Mutations in a minibinder against a HepT-like domain-containing protein

A single tryptophan stands out among the residues of a mostly helical site on the target, a HepT-like domain-containing protein from Ignavibacteria. The binder has 63 residues and two helices. All structures and outcomes here are computed predictions, and none has been measured.

Target sequence: MHNQRYLQEVALELENLTFLIQELQKIIDAQELNEPDIVLKTATSSFMAQYYTGIENILKRISKYFSIPLPKSDSWHFELFSFFCNPPHSHLPILFTDDIKNEINELRKFRHRFHHGYSFTLEWDELLIGAKTVIDTFKPFSQNVNSFLQKSIKINS

Starting binder: SYRELILSLLPVFRRVFPQIIKGYIEDLDDDDDDDDEEEEEEMAQMVKQYLIVQELFLKALAQ

Modelled complex:
């Protein structure tokens, strides 16, 4: 019961991110040659910020399932991210492997700027780099999460 | 076309973003009231940005 609910919640978060990635790709494909207007730039920045929020939702769910207290300092977003890096905190998995760690960390920093009002002033070339980072990191990240969940199912069976 | 692109993005803002925000809110409800003020401010900013983007889409489609 408890284990199935946790697995379903993480799977739902990944499905939401999958849909977000598919729609972000449409913006990139449509704007390859032309700088987009403020509507599409704002959408792109929102997709980037919500991508990291969805990643954090997954991190929090995994931490809570293993009874690991969430960080409470002013830098708690970075501390939570660090829990899933090498070396990981406690028994948590390494989700931010070397191929994606630095790129996802830049998206964490972007999310912070986005919520403090910088999203409307970003140049498209920077937004495009971030959007491609979102798309390129999702598959490895989701594979790392799914591999961990499969190991968790085996241990609990 | 631009209009077709905006129409295809609208489901993300109407369905997916609220679910991601809901996931964030559900984690705030773990029995620790001391954290609520900062995290509620972040939640308010997420909702505000969601509404701004949705309004921009609707205005673009009205043109």
């Amino acid at each position: 019961m408890h284990n199935q609910r946790y697995l379903q919640e993480v799977a739902l978060e990944l499905e939401n991110l999958t849909f977000l990635i598919q729609e972000l790709q449409k913006i990139i494909d449509a704007q390859e040659l032309n700088e987009p207007d403020i509507v599409l730039k704002t959408a792109t920045s929102s997709f980037m910020a919500q991508y990291y929020t969805g990643i954090e939702n997954i991190l929090k769910r995994i931490s809570k399932y293993f009874s690991i207290p969430l960080p409470k300092s002013d830098s708690w977003h970075f501390e939570l991210f660090s829990f899933f890096c090498n070396p990981p905190h406690s028994h948590l998995p390494i989700l931010f492997t070397d191929d994606i760690k630095n790129e996802i960390n830049e998206l964490r920093k972007f999310r912070h700027r986005f919520h403090h009002g910088y999203s409307f002033t970003l140049e498209w070339d920077e937004l495009l780099i971030g959007a491609k980072t979102v798309i390129d990191t999702f598959k490895p990240f989701s594979q790392n999460v799914n591999s961990f969940l499969q190991k968790s199912i085996k241990i609990n069976s | 076309s631009y209009r077709e692109l905006i129409l295809s993005l609208l489901p993300v803002f109407r369905r997916v973003f609220p679910q991601i925000i809901k996931g964030y809110i559900e984690d705030l409800d773990d029995d620790d009231d001391d954290d609520d003020e900062e995290e509620e401010e972040e939640m308010a900013q997420m909702v505000k940005q969601y509404l701004i983007v949705q309004e921009l889409f609707l205005k673009a489609l009205a043109q």

Each variant mutates the best binder so far, called the incumbent, and is compared with it.

Variant 1, Ile20Thr with Val53Ser, ranks far lower and has no reliable pose. In the incumbent, Ile20 of the first helix rests on target Gln50 and Thr53, and Val53 of the second rests on target Thr42. Smaller, hydroxyl-bearing side chains may leave both spots underfilled.

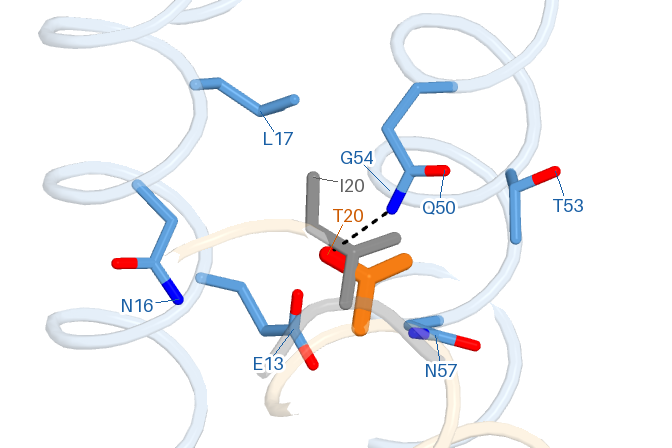
Ile20Thr near target Gln50, Thr53 and Asn57, with the old side chain gray, the new one orange and target residues blue. These views use one predicted model apiece and draw its polar contacts as dashes; some don't hold up in repeat predictions, and the text doesn't count them.

Variant 2 combines Tyr2His, Ser8Asn, Asp35Glu and Leu56Gln, and is predicted to be very harmful. Its placement is uncertain. Tyr2 had hydrogen-bonded to target Asp37 and lain against Leu40, while Leu56 covered target Val39 and Thr42. Losing this nonpolar surface plausibly matters more than changing the peripheral Ser8 and Asp35.

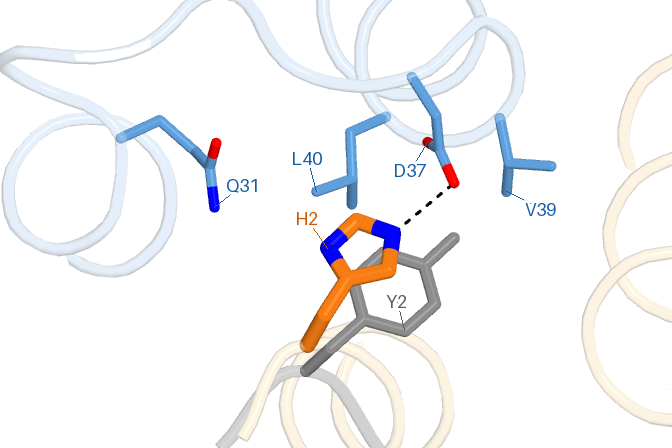
Tyr2His beside target Asp37, Val39 and Leu40.

With Phe17Leu and Tyr24Leu, variant 3 ranks far lower. Phe17 spans target Ser46, Phe47 and Gln50, whereas leucine reaches only Gln50. Residue 24 trades target Thr53 and a backbone hydrogen bond to Asn57 for Lys60. New contacts elsewhere apparently fail to make up for the two lost rings.

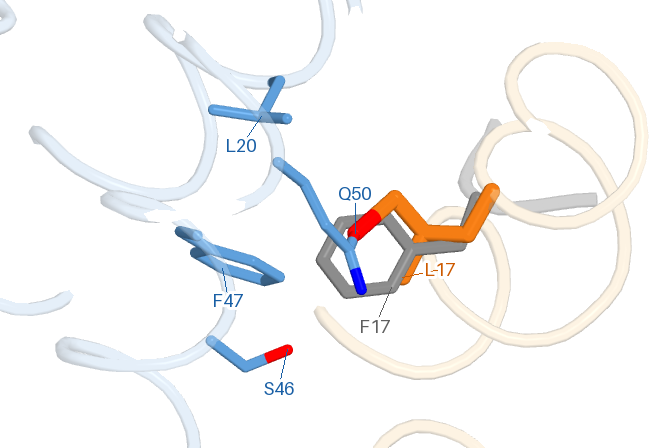
Phe17Leu with target Ser46, Phe47 and Gln50.

Variant 4 carries Arg15Val, Asp30Glu, Asp35Ser and Glu38Asp, a set predicted to be harmless, though without gain. Residue 15 leaves target Phe19, residue 30 loses its salt bridge to target Lys64, and residue 35 no longer grazes target Lys72. Residue 38 remains an acid near target Asp74. The lost contacts seem dispensable, and the incumbent stays.

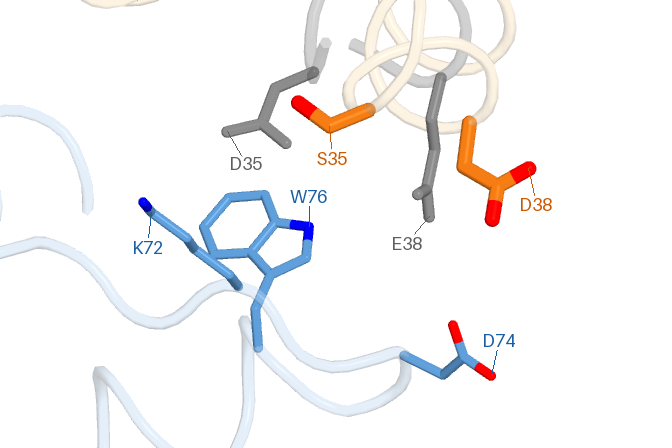
Glu38Asp and Asp35Ser near target Lys72, Asp74 and Trp76.

Phe17Pro, Ile20Val, Glu42Asp and Leu56Lys make variant 5, which ranks far lower and cannot be placed with confidence. Proline removes the ring at 17 and may kink the helix, valine shortens residue 20, and lysine brings charge to the spot facing target Val39. Aspartate may be too short to keep Glu42's links to target His77 and Arg111.

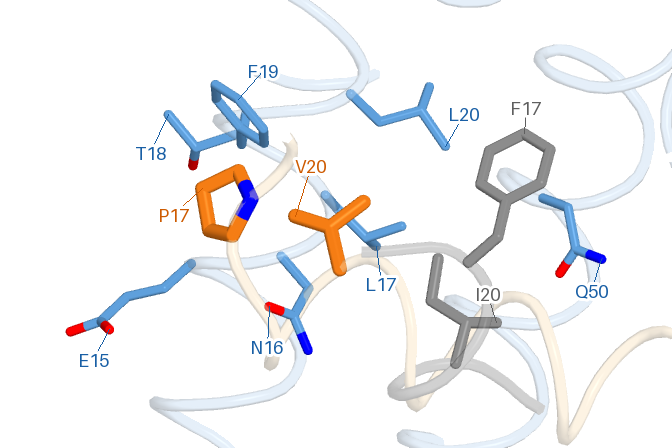
Ile20Val and Phe17Pro laid onto the earlier design's pose, near target Asn16, Phe19, Leu20 and Gln50.

Variant 6, Ser8Tyr with Ile21His, is predicted to be very harmful and yields no dependable pose. Ser8 only brushes target Glu23 and Lys26, as Ile21 does target Gln50. Such slight contacts do not explain the result.

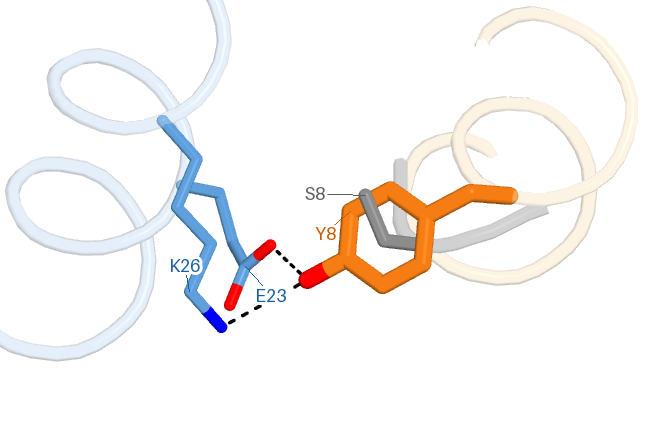
Ser8Tyr beside target Glu23 and Lys26.

Variant 7 introduces Phe13Met, Met46Pro, Phe57Tyr and Ala60Asn, and ranks lower. The binder sits differently. Met13 keeps target Ala43 and Phe47 and adds Thr42, while residue 46 moves from target His115 to Phe114. The more polar residues at 57 and 60 both leave target Val39, and the proline may also distort the second helix.

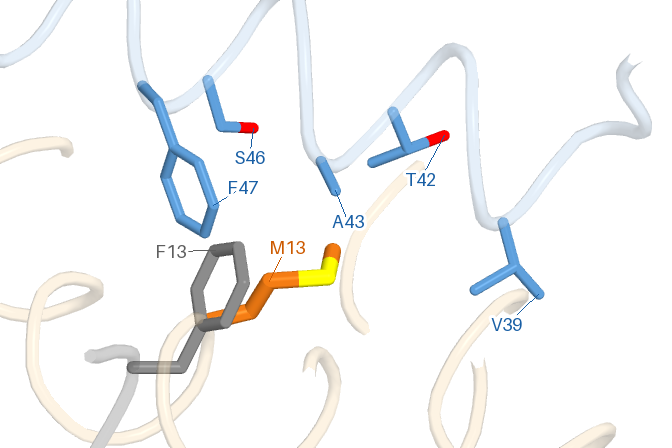
Phe13Met with target Thr42, Ala43 and Phe47.

A large drop in rank follows Val16Phe, Phe17Asn, Glu42Asp and Met46Thr in variant 8, whose pose is unresolved. Phenylalanine may crowd the space Val16 occupied against target Asn16 and Phe19, and asparagine cannot supply Phe17's broad nonpolar face. Shorter side chains at 42 and 46 may fall short of target Arg111 and His115.

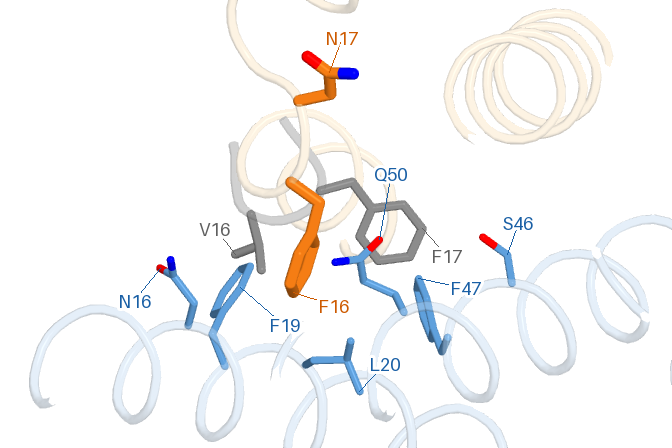
Val16Phe and Phe17Asn near target Asn16, Phe19, Phe47 and Gln50.

Variant 9, Val12Leu with Leu56Ile, is predicted to be harmful. Residue 12 keeps target Phe19 and Phe47 but exchanges Glu23 for Leu20. Residue 56 keeps target Val39 and loses Thr42, although binder Ala60 now rests on Val39 too. Both mutations preserve hydrophobicity, which suggests that shape matters at one or both positions.

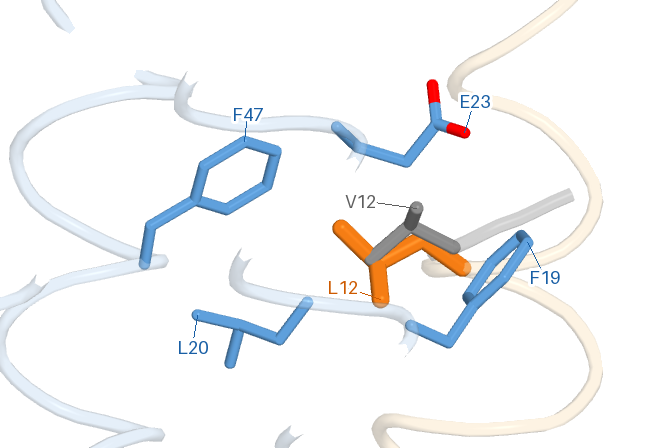
Val12Leu among target Phe19, Leu20, Glu23 and Phe47.

Ile6Thr, Val12Ile, Arg15Ile and Phe17Asn leave variant 10 ranking far lower, with no trustworthy placement. Ile6 had lightly touched target Val39 and Leu40, and Val12 and Arg15 had shared target Phe19. Losing the Phe17 ring is again a plausible cause, though it is not isolated.

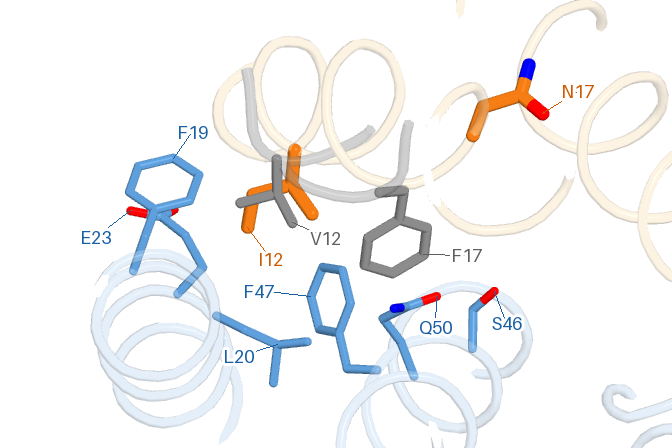
Val12Ile and Phe17Asn near target Phe19, Glu23, Phe47 and Gln50.

Variant 11 pairs Phe17Trp with Leu56Ala and is predicted to be very harmful. No firm pose emerges. Tryptophan is aromatic but may be too bulky beside target Ser46 and Phe47, while alanine probably leaves a gap over target Val39 and Thr42.

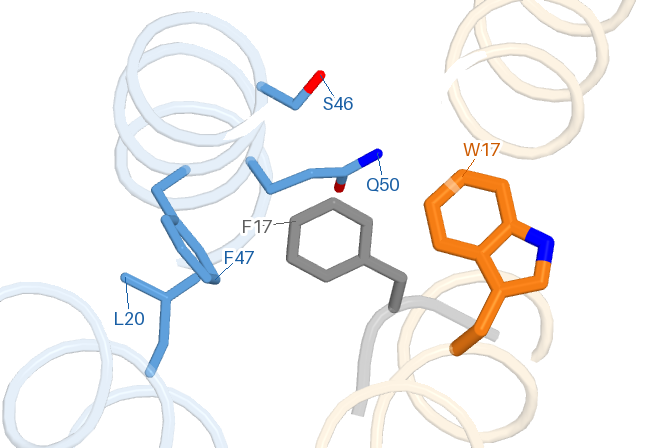
Phe17Trp laid onto the earlier design's pose, with target Ser46, Phe47 and Gln50.

Variant 12, Tyr2Pro with Tyr24Leu, ranks far lower and its position on the target is uncertain. Proline cannot offer Tyr2's hydrogen bond to target Asp37, and leucine removes the ring that lay on target Thr53. Either loss could contribute.

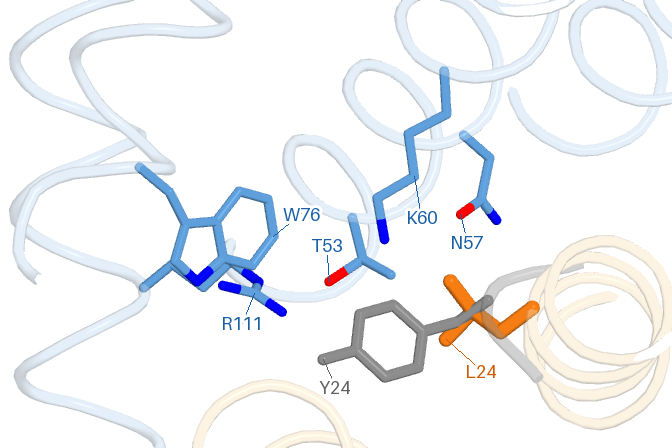
Tyr24Leu near target Thr53, Asn57 and Lys60.

Gln19Tyr and Gly23Lys, in variant 13, are predicted to be very harmful, and the pose is again unreliable. Gln19 had hydrogen-bonded to target Asn16, which a bulky ring may prevent. Gly23 lies close to target Glu13, Asn57 and Arg61, where lysine could meet crowding or repulsion from the arginine.

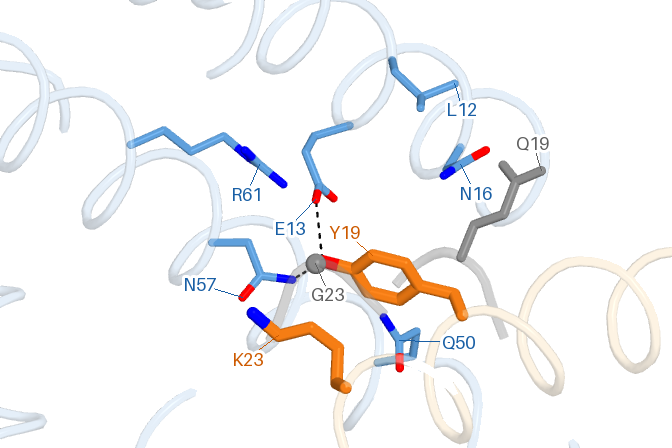
Gln19Tyr and Gly23Lys near target Glu13, Asn16, Asn57 and Arg61.

Variant 14, Ile20His with Phe57Leu, ranks far higher and becomes the incumbent. His20 keeps target Gln50 and Thr53, though the backbone hydrogen bond to Asn57 goes. A flat, polar ring may suit these polar neighbours. Leu57 merely skims target Val39, where phenylalanine covered both Val39 and Ala43.

The first helix also adjusts. Binder Leu5 gains target Ile27, Ser8 hydrogen-bonds to target Glu23, and Val12 gains target Leu20. Meanwhile binder Val16 leaves target Asn16 and Phe19, and Phe17 leaves target Ser46. The binder may be seated better overall, but neither mutation can be credited alone.

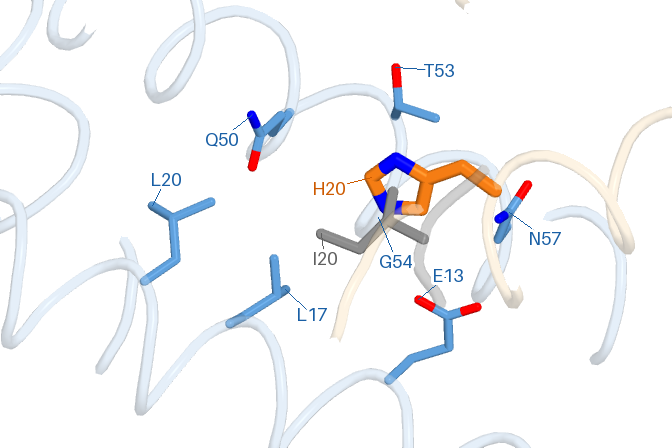
Ile20His with target Gln50, Thr53 and Asn57.

Variant 15 adds Ile6Ser, Leu9Phe, Val16Ile and Asp32Lys, and ranks far lower than the new incumbent. Phe9 retains target Glu23, Ile27 and Phe47 and extends to Leu40 and Ala43. However, Ser6 loosens from target Leu40, binder Leu5 loses it, and Tyr2 leaves target Asp37, so the larger ring may displace the start of the helix. Residue 16 shifts from target Gln50 to Asn16 and Leu20, and Lys32 has no steady partner.

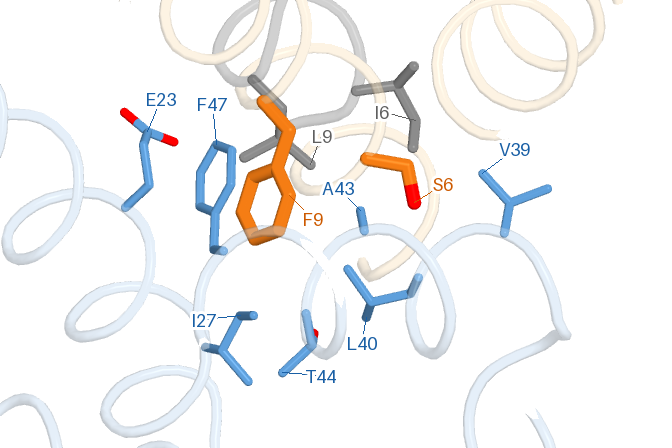
Leu9Phe and Ile6Ser near target Ile27, Leu40, Ala43 and Phe47.

Val16Ile with Gly23Ala, variant 16, is predicted to be harmful. Ile16 makes the same shift from target Gln50 to Asn16 and Leu20, and Ala23 only grazes target Asn57 and Arg61. Binder Gln19 loses a backbone hydrogen bond to target Asn57, and Lys22 loses its salt bridge to target Glu9. The added bulk may nudge this stretch out of place.

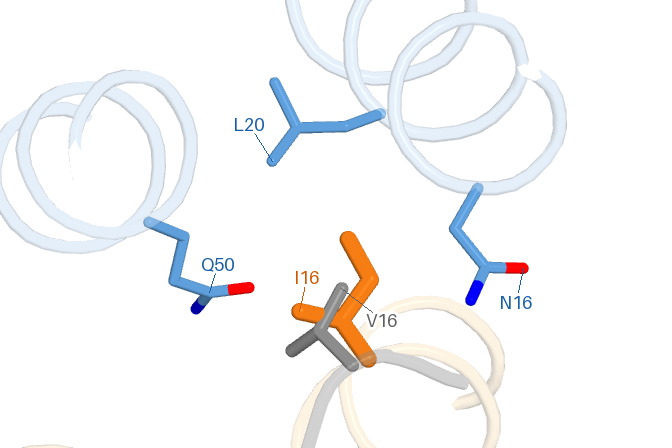
Val16Ile with target Asn16, Leu20 and Gln50.

Variant 17, Glu26Arg with Gln49Ala, ranks lower. Glu26 forms a salt bridge with target Arg61, despite lying near target Glu9. Arginine replaces that bridge with a positive charge close to target Arg5 and Arg61, a likely cost. Ala49 keeps target Phe114 but loses His115.

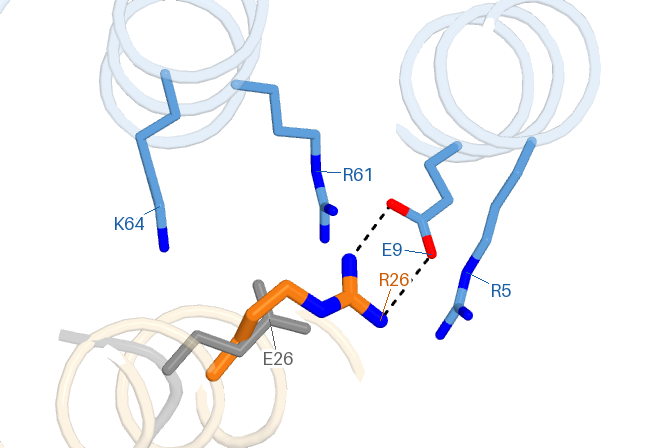
Glu26Arg among target Arg5, Glu9, Arg61 and Lys64.

Variant 18 combines Asp31Leu, Glu39His, Gln49Ala and Val53Leu, is predicted to be helpful, and becomes the incumbent. His39 lies against target Trp76, which glutamate scarcely reached. Leu53 keeps target Thr42 and exchanges Ser46 for the nonpolar Ala43. These contacts may outweigh the salt bridge to target Lys72 lost at loop position 31, though no mutation is isolated. Ala49 again touches only target Phe114, and its presence here points toward Glu26Arg as the liability in variant 17.

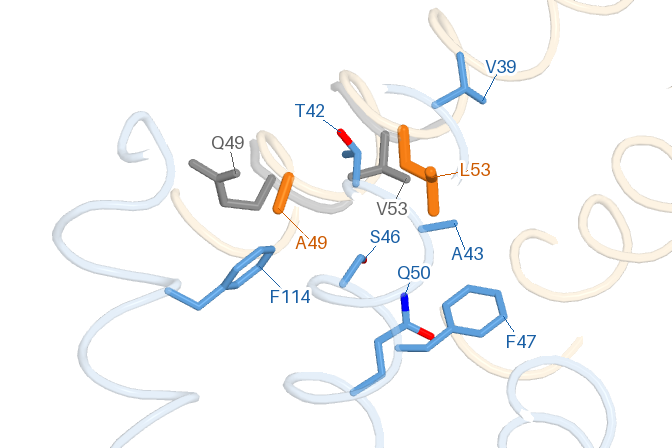
Val53Leu and Gln49Ala near target Thr42, Ala43, Ser46 and Phe114.

Leu5Phe with Asp32Leu, variant 19, ranks far lower and lacks a credible pose. Leu5 fits among target Lys26, Ile27 and Leu40, where a rigid ring may not. Asp32 had only a glancing contact with target Lys72.

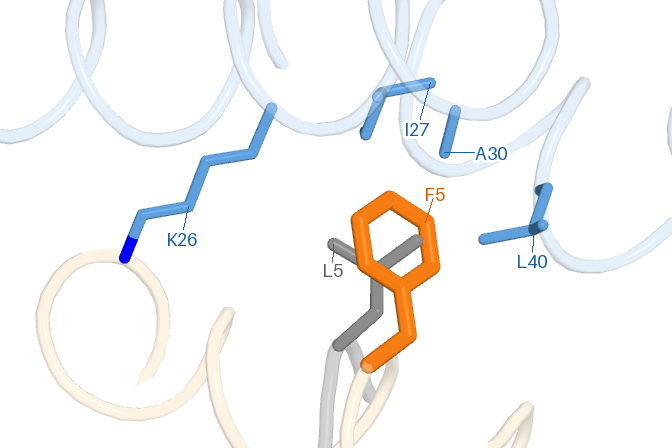
Leu5Phe with target Lys26, Ile27 and Leu40.

Variant 18 is the best design overall. It carries Ile20His, Asp31Leu, Glu39His, Gln49Ala, Val53Leu and Phe57Leu, ranks far higher than the start, and has a confidently predicted interface.

Final binder: SYRELILSLLPVFRRVFPQHIKGYIEDLDDLDDDDDEEHEEEMAQMVKAYLILQELLLKALAQ

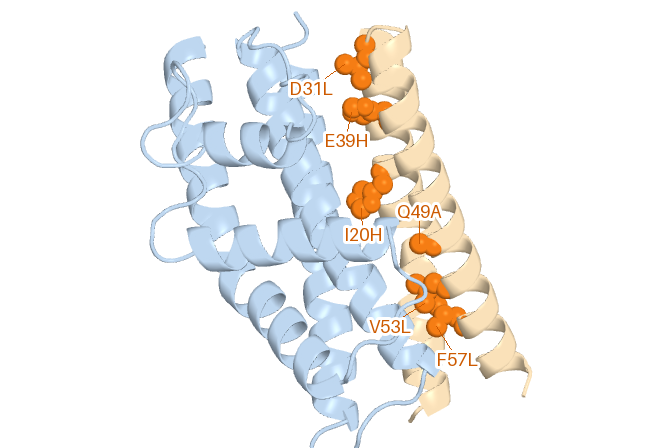
The final complex, with the target pale blue, the binder pale orange and side chains that differ from the start as orange spheres.

The predictions favor moderately sized nonpolar residues along the first helix, with Leu5, Leu9, Val12 and Val16 covering the patch formed by target Phe19, Leu20, Ile27, Leu40 and Phe47. They favor Tyr2 at target Asp37, Gln19 hydrogen-bonding to target Glu9 and Glu13, His20 against target Gln50 and Thr53, and Tyr24 reaching target Arg111. On the second helix, leucines at 53 and 56 cover target Thr42, and His39 meets target Trp76. Acids at 26 and 42 complement target Arg61 and Arg111.

The predictions disfavor extra bulk at 5, 9, 12, 16 and 23, helical prolines, a positive charge at 26, and small or polar residues at 53 and 56. Every variant replacing Phe17 ranks far lower, so it is worth keeping, although it is not among the final design's main contacts. Because all mutations come in groups, these single-position preferences remain inferences.